Designing a minibinder against ErpA

The starting design is a 71-residue minibinder modelled against ErpA, an iron-sulfur cluster insertion protein from Alphaproteobacteria.

Target sequence: MVKISFDLPTEEQKTETASTQQLLLTERAAKRILHIMQKKDEDHLQLRLSVQGGGCSGYSYIFKLTTEQKADDIIIQHESTPDAKVVVDPMSFNYLKGSTIDFEETLEVSQFVVNNPNATSSCGCGSSFSL

Starting design: SMSADAVLDELVEEVSQYDDPDIAQTNFNAQFEVIMKKFVAEEGLTPKEVKALYRKHNRKFLKKIEPLMNQ

Structure prediction before any mutation:
Amino acid sequence: MVKISFDLPTEEQKTETASTQQLLLTERAAKRILHIMQKKDEDHLQLRLSVQGGGCSGYSYIFKLTTEQKADDIIIQHESTPDAKVVVDPMSFNYLKGSTIDFEETLEVSQFVVNNPNATSSCGCGSSFSL
Amino acid sequence: SMSADAVLDELVEEVSQYDDPDIAQTNFNAQFEVIMKKFVAEEGLTPKEVKALYRKHNRKFLKKIEPLMNQ
Repeated sequence: MVKISFDLPTEEQKTETASTQQLLLTERAAKRILHIMQKKDEDHLQLRLSVQGGGCSGYSYIFKLTTEQKADDIIIQHESTPDAKVVVDPMSFNYLKGSTIDFEETLEVSQFVVNNPNATSSCGCGSSFSL
Repeated sequence: SMSADAVLDELVEEVSQYDDPDIAQTNFNAQFEVIMKKFVAEEGLTPKEVKALYRKHNRKFLKKIEPLMNQ
């Protein structure tokens, strides 16, 4: 009897429960979102991540604070800090799949970053740029 | 056509309107990268010139958002 070893995701799994095809949010980034929410005393703030542009001229990531969700938004959370949410429209999500949203804090910069392991360094990756 | 400095001065003014310093910095860096790709392609800016522009305009930006950093 054929054992079902077909590893392709089923069509019934439309939610973002599998980590291998998901947009991930690090604990560090989620905690920074929480910090912003607490600082502003706004429990319903979310971080909207959008992708603009396209092709070889490059993509731009735009981060905005918002209280609005649309019905087809993808919601990304980290398990340790579920109140901190990133919301992504489906079109932007197609560019972001497989990426990790992180937060970088150095002596020179504090910023959210998008790390896409499949992106080439020539097209820029997230908001980080090797200077 | 505007110079890279003029475009980046406008960017600094635009992103200084965000009401959180981490969001403002994130968007400044993201848009700086896109702007620099254009100027590298069109005007042949060197990596050293891009780095110098970043230092200059990030400093201007940080001064602009200094009041937000204590909110």

The binder lays its second helix across ErpA's strands, meeting the hydrophobic target residues F63, L65 and F112. Nearby, binder D19 and D22 form salt bridges with target K40 and R32, respectively.

All structures here, and all gains, losses and neutral effects, are computational estimates rather than measurements. Each variant is made from and compared with the reference, the best design so far. Residues belong to the binder unless assigned to the target.

1. N27H and Y54N replace an asparagine that hydrogen-bonds to the backbone of target F63 and a tyrosine resting on target L131. Computed binding goes down. No reliable pose emerges, but histidine may not reproduce the hydrogen bond's geometry, and asparagine offers less packing surface than tyrosine.

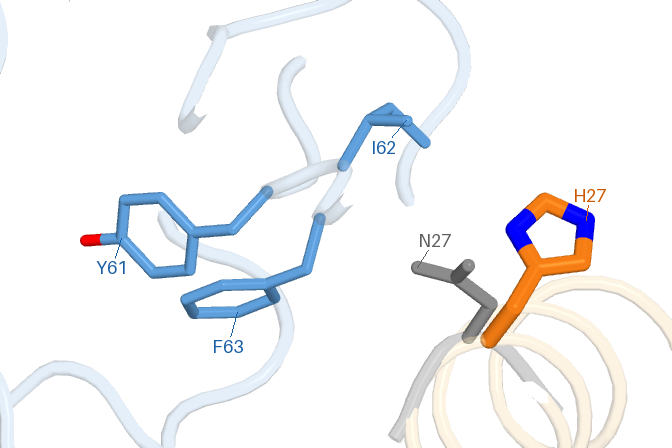
N27H beside target Y61, I62 and F63, with the old side chain gray, the new one orange and target residues blue. The close-ups each come from a single predicted structure, whose polar contacts are dashed; the description keeps to bonds found in a majority of the models.

2. Y18W enlarges a loop residue touching target K64, while T26I replaces a threonine that contacts target F63 and F112 and hydrogen-bonds to the latter's backbone. The pair is predicted to be deleterious. The binder's placement becomes uncertain, possibly because isoleucine lacks threonine's hydroxyl.

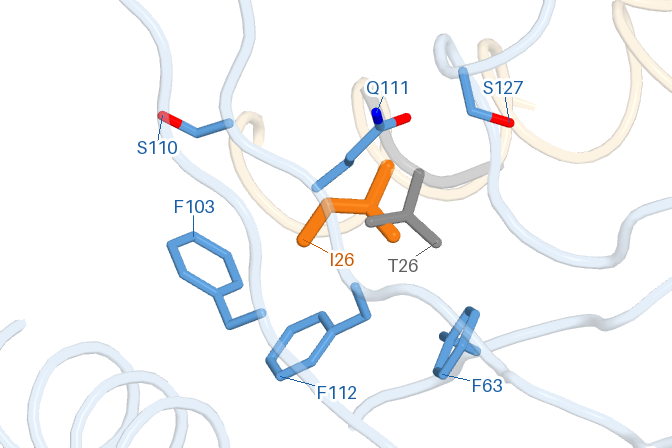
T26I with target F63, F103 and F112.

3. I23V shortens a side chain nestled among target I36, F63, L65 and F112, and M69R changes one with no stable contact. The predicted effect is neutral, so the reference stays. Valine still reaches target F63 and L65, which may be enough hydrophobic contact here.

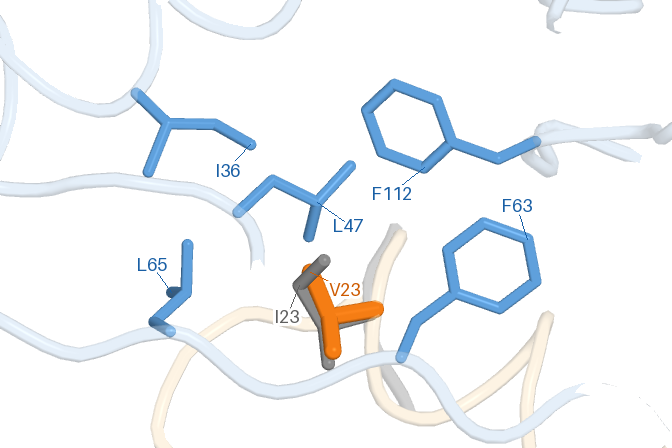
I23V among target I36, F63, L65 and F112.

4. T26N puts an amide in place of the hydroxyl beside target F112, and Q71E changes a residue grazing target K39. Computed binding falls, with no dependable pose. Polarity alone may not suffice at position 26, though the terminal change could also contribute.

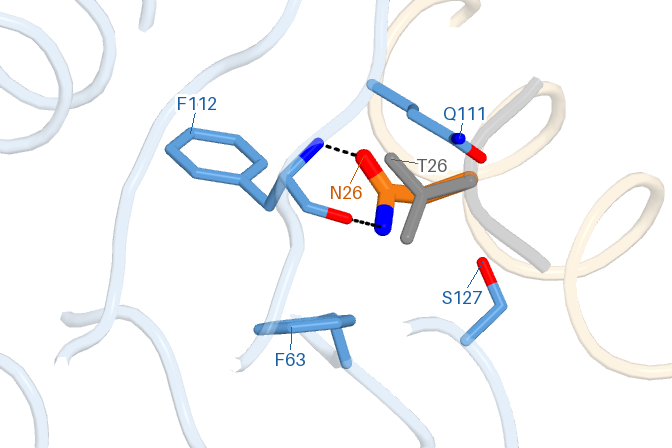
T26N near target F63, Q111 and F112.

5. P21Y replaces a proline that brushes target K39, and T26D changes the threonine against target F63 and F112. The combination is predicted to be strongly deleterious. The pose is unresolved, but burying a negative charge against aromatic rings would plausibly be costly.

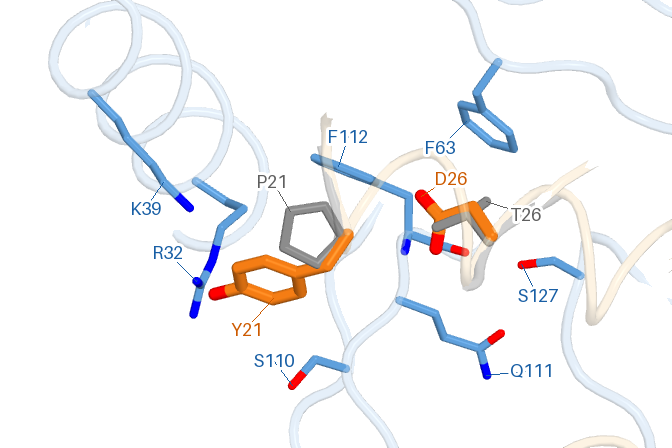
T26D and P21Y laid onto the reference pose, with target K39, F63 and F112.

6. D19E lengthens the acid paired with target K40, and A30K replaces a small residue against target S127. Computed binding drops. The new contacts cannot be read with confidence; lysine may crowd a close approach, or glutamate may misplace the charge.

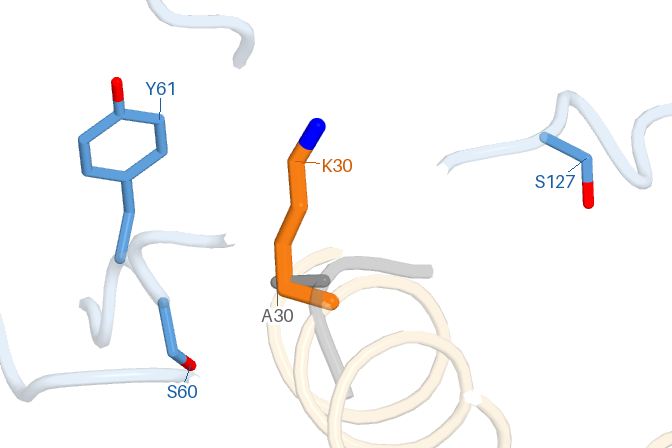
A30K beside target S60, Y61 and S127.

7. D20M changes a loop residue touching target I36, and L68F one without a lasting contact. Computed binding goes down sharply, leaving no trustworthy pose. An aspartate just before a helix often caps it, so the cost may lie in the binder's own structure.

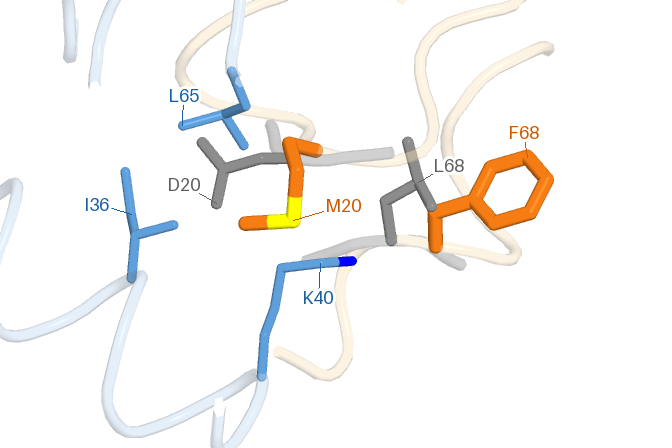
D20M and L68F, with target I36, K40 and L65.

8. A30S adds a hydroxyl to the alanine against target S127, and N58H changes a third-helix residue with no stable contact. The pair is predicted to be beneficial and becomes the reference. S30 hydrogen-bonds to the backbone of target Y61, while I23 loses target I36. Serine may suit this spot by reaching the strand with little added bulk, although its effect is not separated from that of H58.

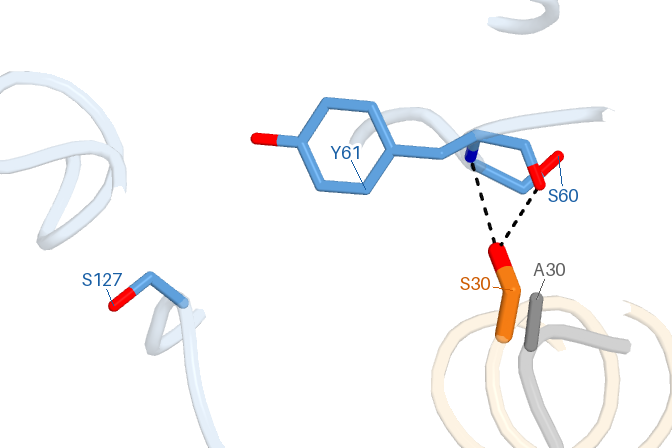
A30S beside target S60, Y61 and S127.

9. Q25L and T26L place leucines where glutamine touches target V109 and threonine bonds to the backbone of target F112. Computed binding falls steeply, and the binder cannot be placed reliably. Leucine's side chain cannot make that bond, suggesting that hydrophobicity alone is a poor substitute.

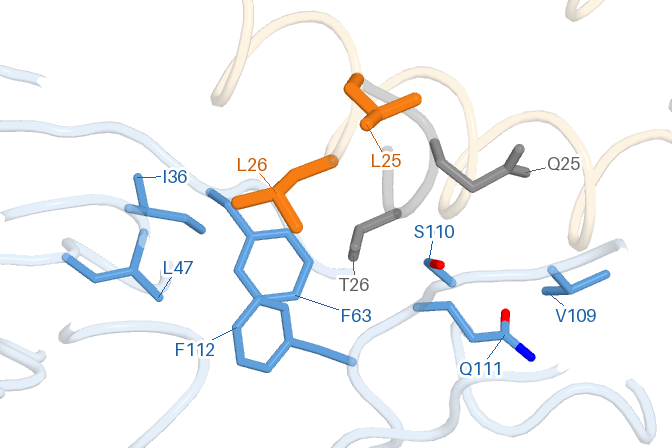
T26L and Q25L with target F63, V109 and F112.

10. D22Q neutralizes the acid that pairs with target R32 and touches target F103, while Q25A trims the residue on target V109. The result is predicted to be deleterious. Q22 merely rests against target R32, A25 makes only glancing contacts, and D19 loses its salt bridge too. Weaker charge pairing is a likely cause.

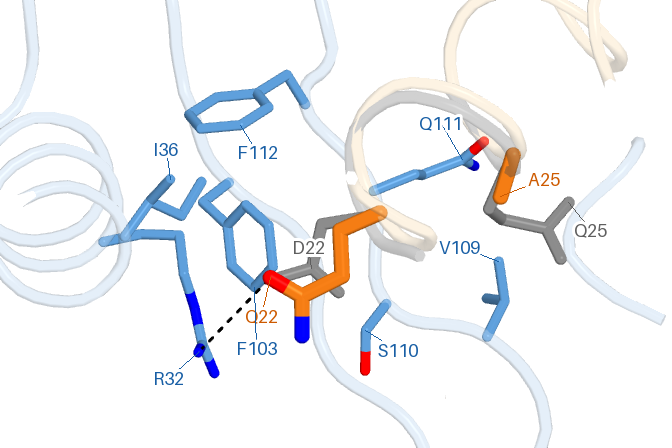
D22Q and Q25A with target R32, F103 and V109.

11. E33K reverses the charge of a residue that bonds to the backbone of target S128 and touches target F129; K51R changes one lying on target L131. Computed binding goes up, and both changes enter the reference. K33 and F32 now meet target L131, and R51 meets target F129. Rearranged packing around the target's tail may outweigh the lost hydrogen bond.

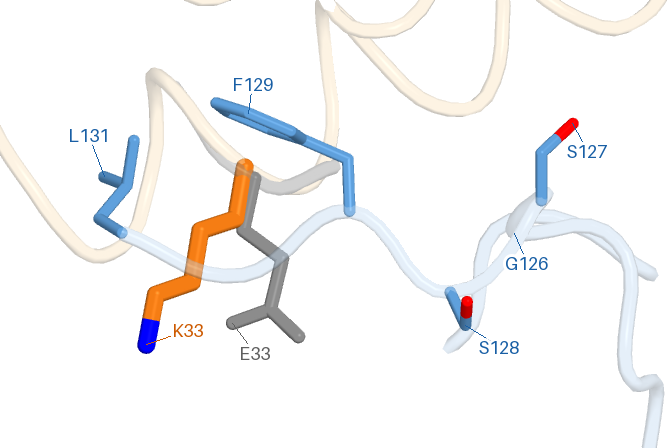
E33K near target S128, F129 and L131.

12. Q25L changes the glutamine on target V109, and R51E the arginine on target F129. Computed binding declines. L25 only skims target S110 and Q111, and E51 holds no contact. Elsewhere, I23 trades target F63 for I36, and D22 gains a hydrogen bond to target S110. The lost packing may outweigh these gains.

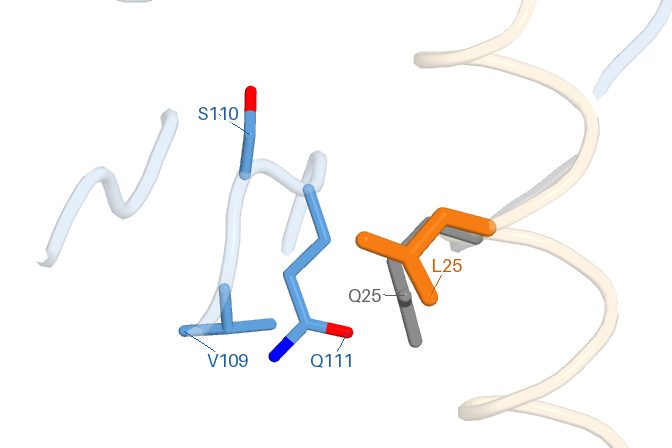
Q25L beside target V109, S110 and Q111.

13. N29P replaces an asparagine hydrogen-bonded to target Q111, and F32I a phenylalanine; both old residues touch target L131. The variant is predicted to be strongly deleterious. It has no credible pose, perhaps because a mid-helix proline distorts the main binding helix.

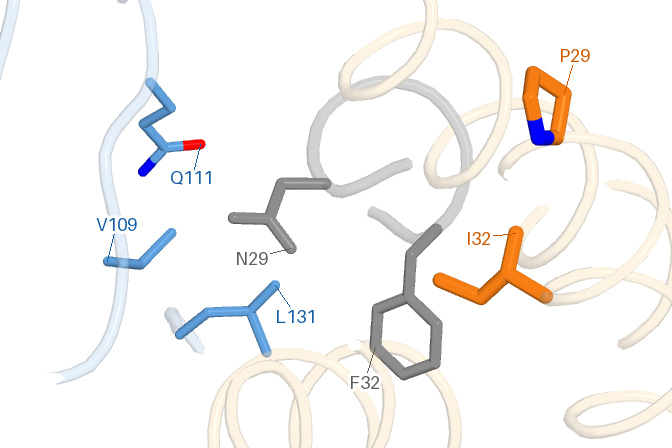
N29P and F32I laid onto the reference pose, with target V109, Q111 and L131.

14. Q31H alters the residue against target I62, and V40A one without a stable contact. Computed binding goes down. H31 keeps its partner, but N29 stops packing against target Q111, and K33 shifts from target L131 to F129. These small rearrangements do not clearly explain the loss.

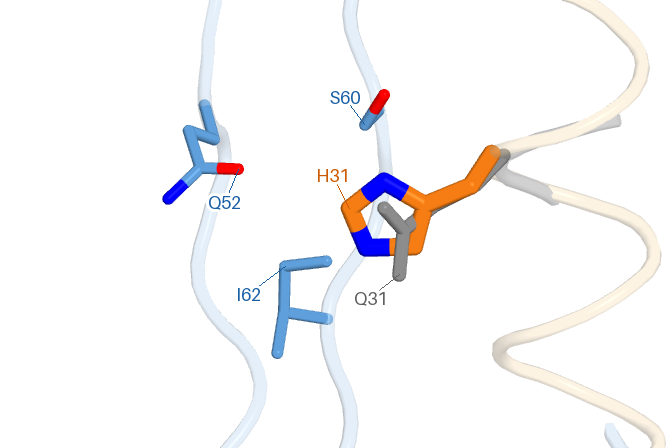
Q31H with target Q52, S60 and I62.

15. S30A and R51K restore the starting residues where serine bonds to the backbone of target Y61 and arginine touches target F129. The pair is predicted to be neutral and is not kept. A30 only grazes target Y61, K51 returns to target L131, and F32 picks up target F129. Either the new packing compensates, or S30 and R51 matter less than their contacts suggest.

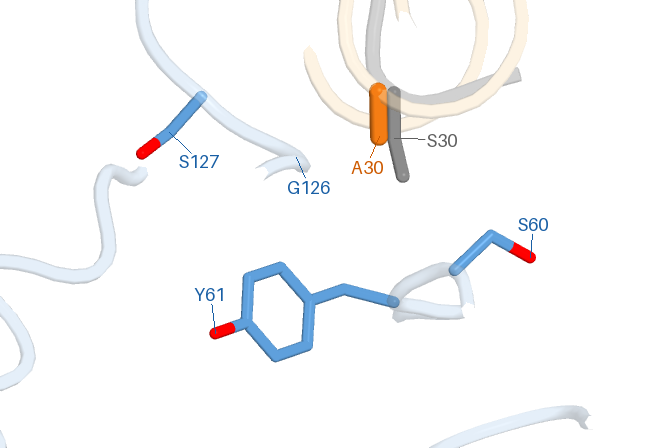
S30A near target S60, Y61 and S127.

16. P21I replaces the proline skimming target K39, and R51L the arginine on target F129. Computed binding is essentially unchanged, and the reference stands. Neither new residue keeps a steady hold on the target, suggesting that both old contacts are dispensable.

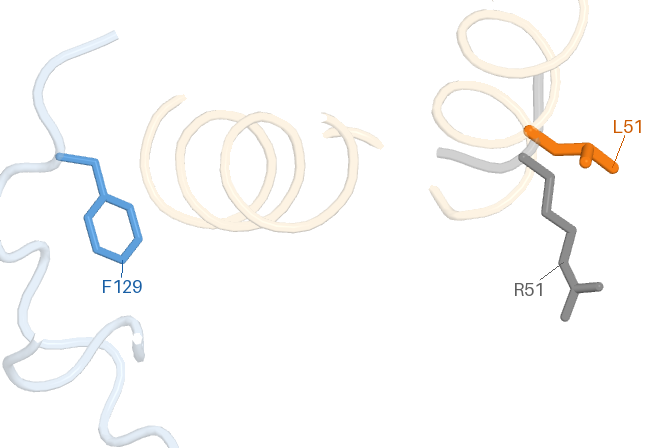
R51L with target F129.

17. T26S removes a methyl group beside target F63 and F112, and K37R changes a lysine that now just brushes target S57. Computed binding rises sharply, making this the reference. S26 retains the packing and backbone hydrogen bond, R37 settles against target S57, and N27 regains packing against target F63. Serine may seat the helix more comfortably while arginine extends its reach, but neither can be credited alone.

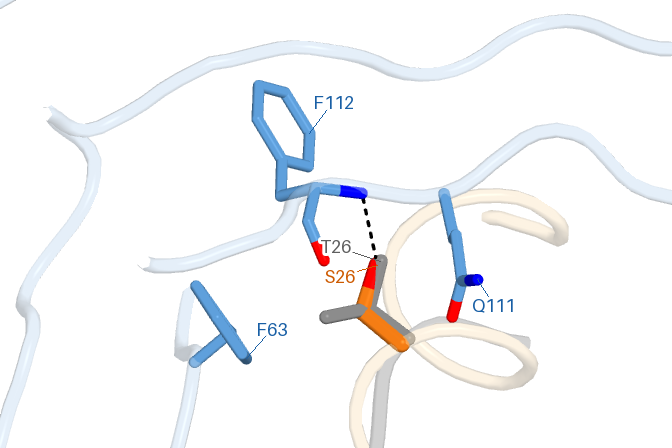
T26S beside target F63, Q111 and F112.

18. D22P replaces the acid paired with target R32, and L68F again changes a residue with no lasting contact. The predicted effect is strongly deleterious. P22 touches target F103 and S110, but the salt bridge disappears, as does D19's backbone hydrogen bond to target K40. Losing these polar links probably costs more than the new packing returns.

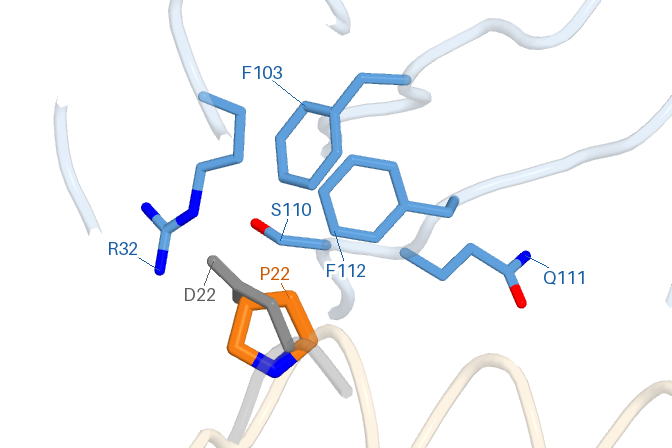
D22P with target R32, F103 and S110.

The best design overall is variant 17, carrying T26S, A30S, E33K, K37R, K51R and N58H. Its computed binding is far better than the starting design's, and its interface is predicted with confidence.

Final design: SMSADAVLDELVEEVSQYDDPDIAQSNFNSQFKVIMRKFVAEEGLTPKEVRALYRKHHRKFLKKIEPLMNQ

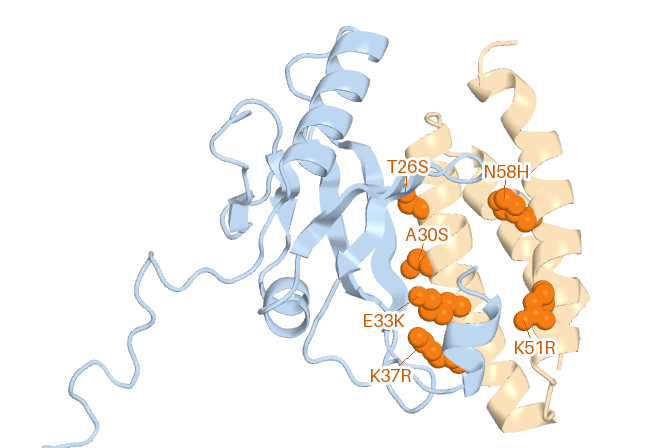
The final complex, with the target pale blue, the binder pale orange and side chains that differ from the start as orange spheres.

The predictions favor a helix that offers short polar side chains to ErpA's strand backbone: S26 to target F112, N27 to target F63 and, less critically, S30 to target Y61. Position 26 appears to want a small hydroxyl-bearing residue, since every variant with isoleucine, leucine, asparagine or aspartate there loses ground. Position 30 accepts serine or alanine, and position 23 a hydrophobic isoleucine or valine against target F63 and L65.

Around this core, they favor aspartates at 19 and 22 facing target K40 and R32, amides at 25, 29 and 31, and arginine at 37 against target S57. Position 51 is more permissive, accepting lysine, arginine or leucine. They argue against removing the acids at 20 or 22, placing a long side chain at 30, or putting proline at 22 or 29. Because the changes all come in pairs, each single-position preference remains an inference.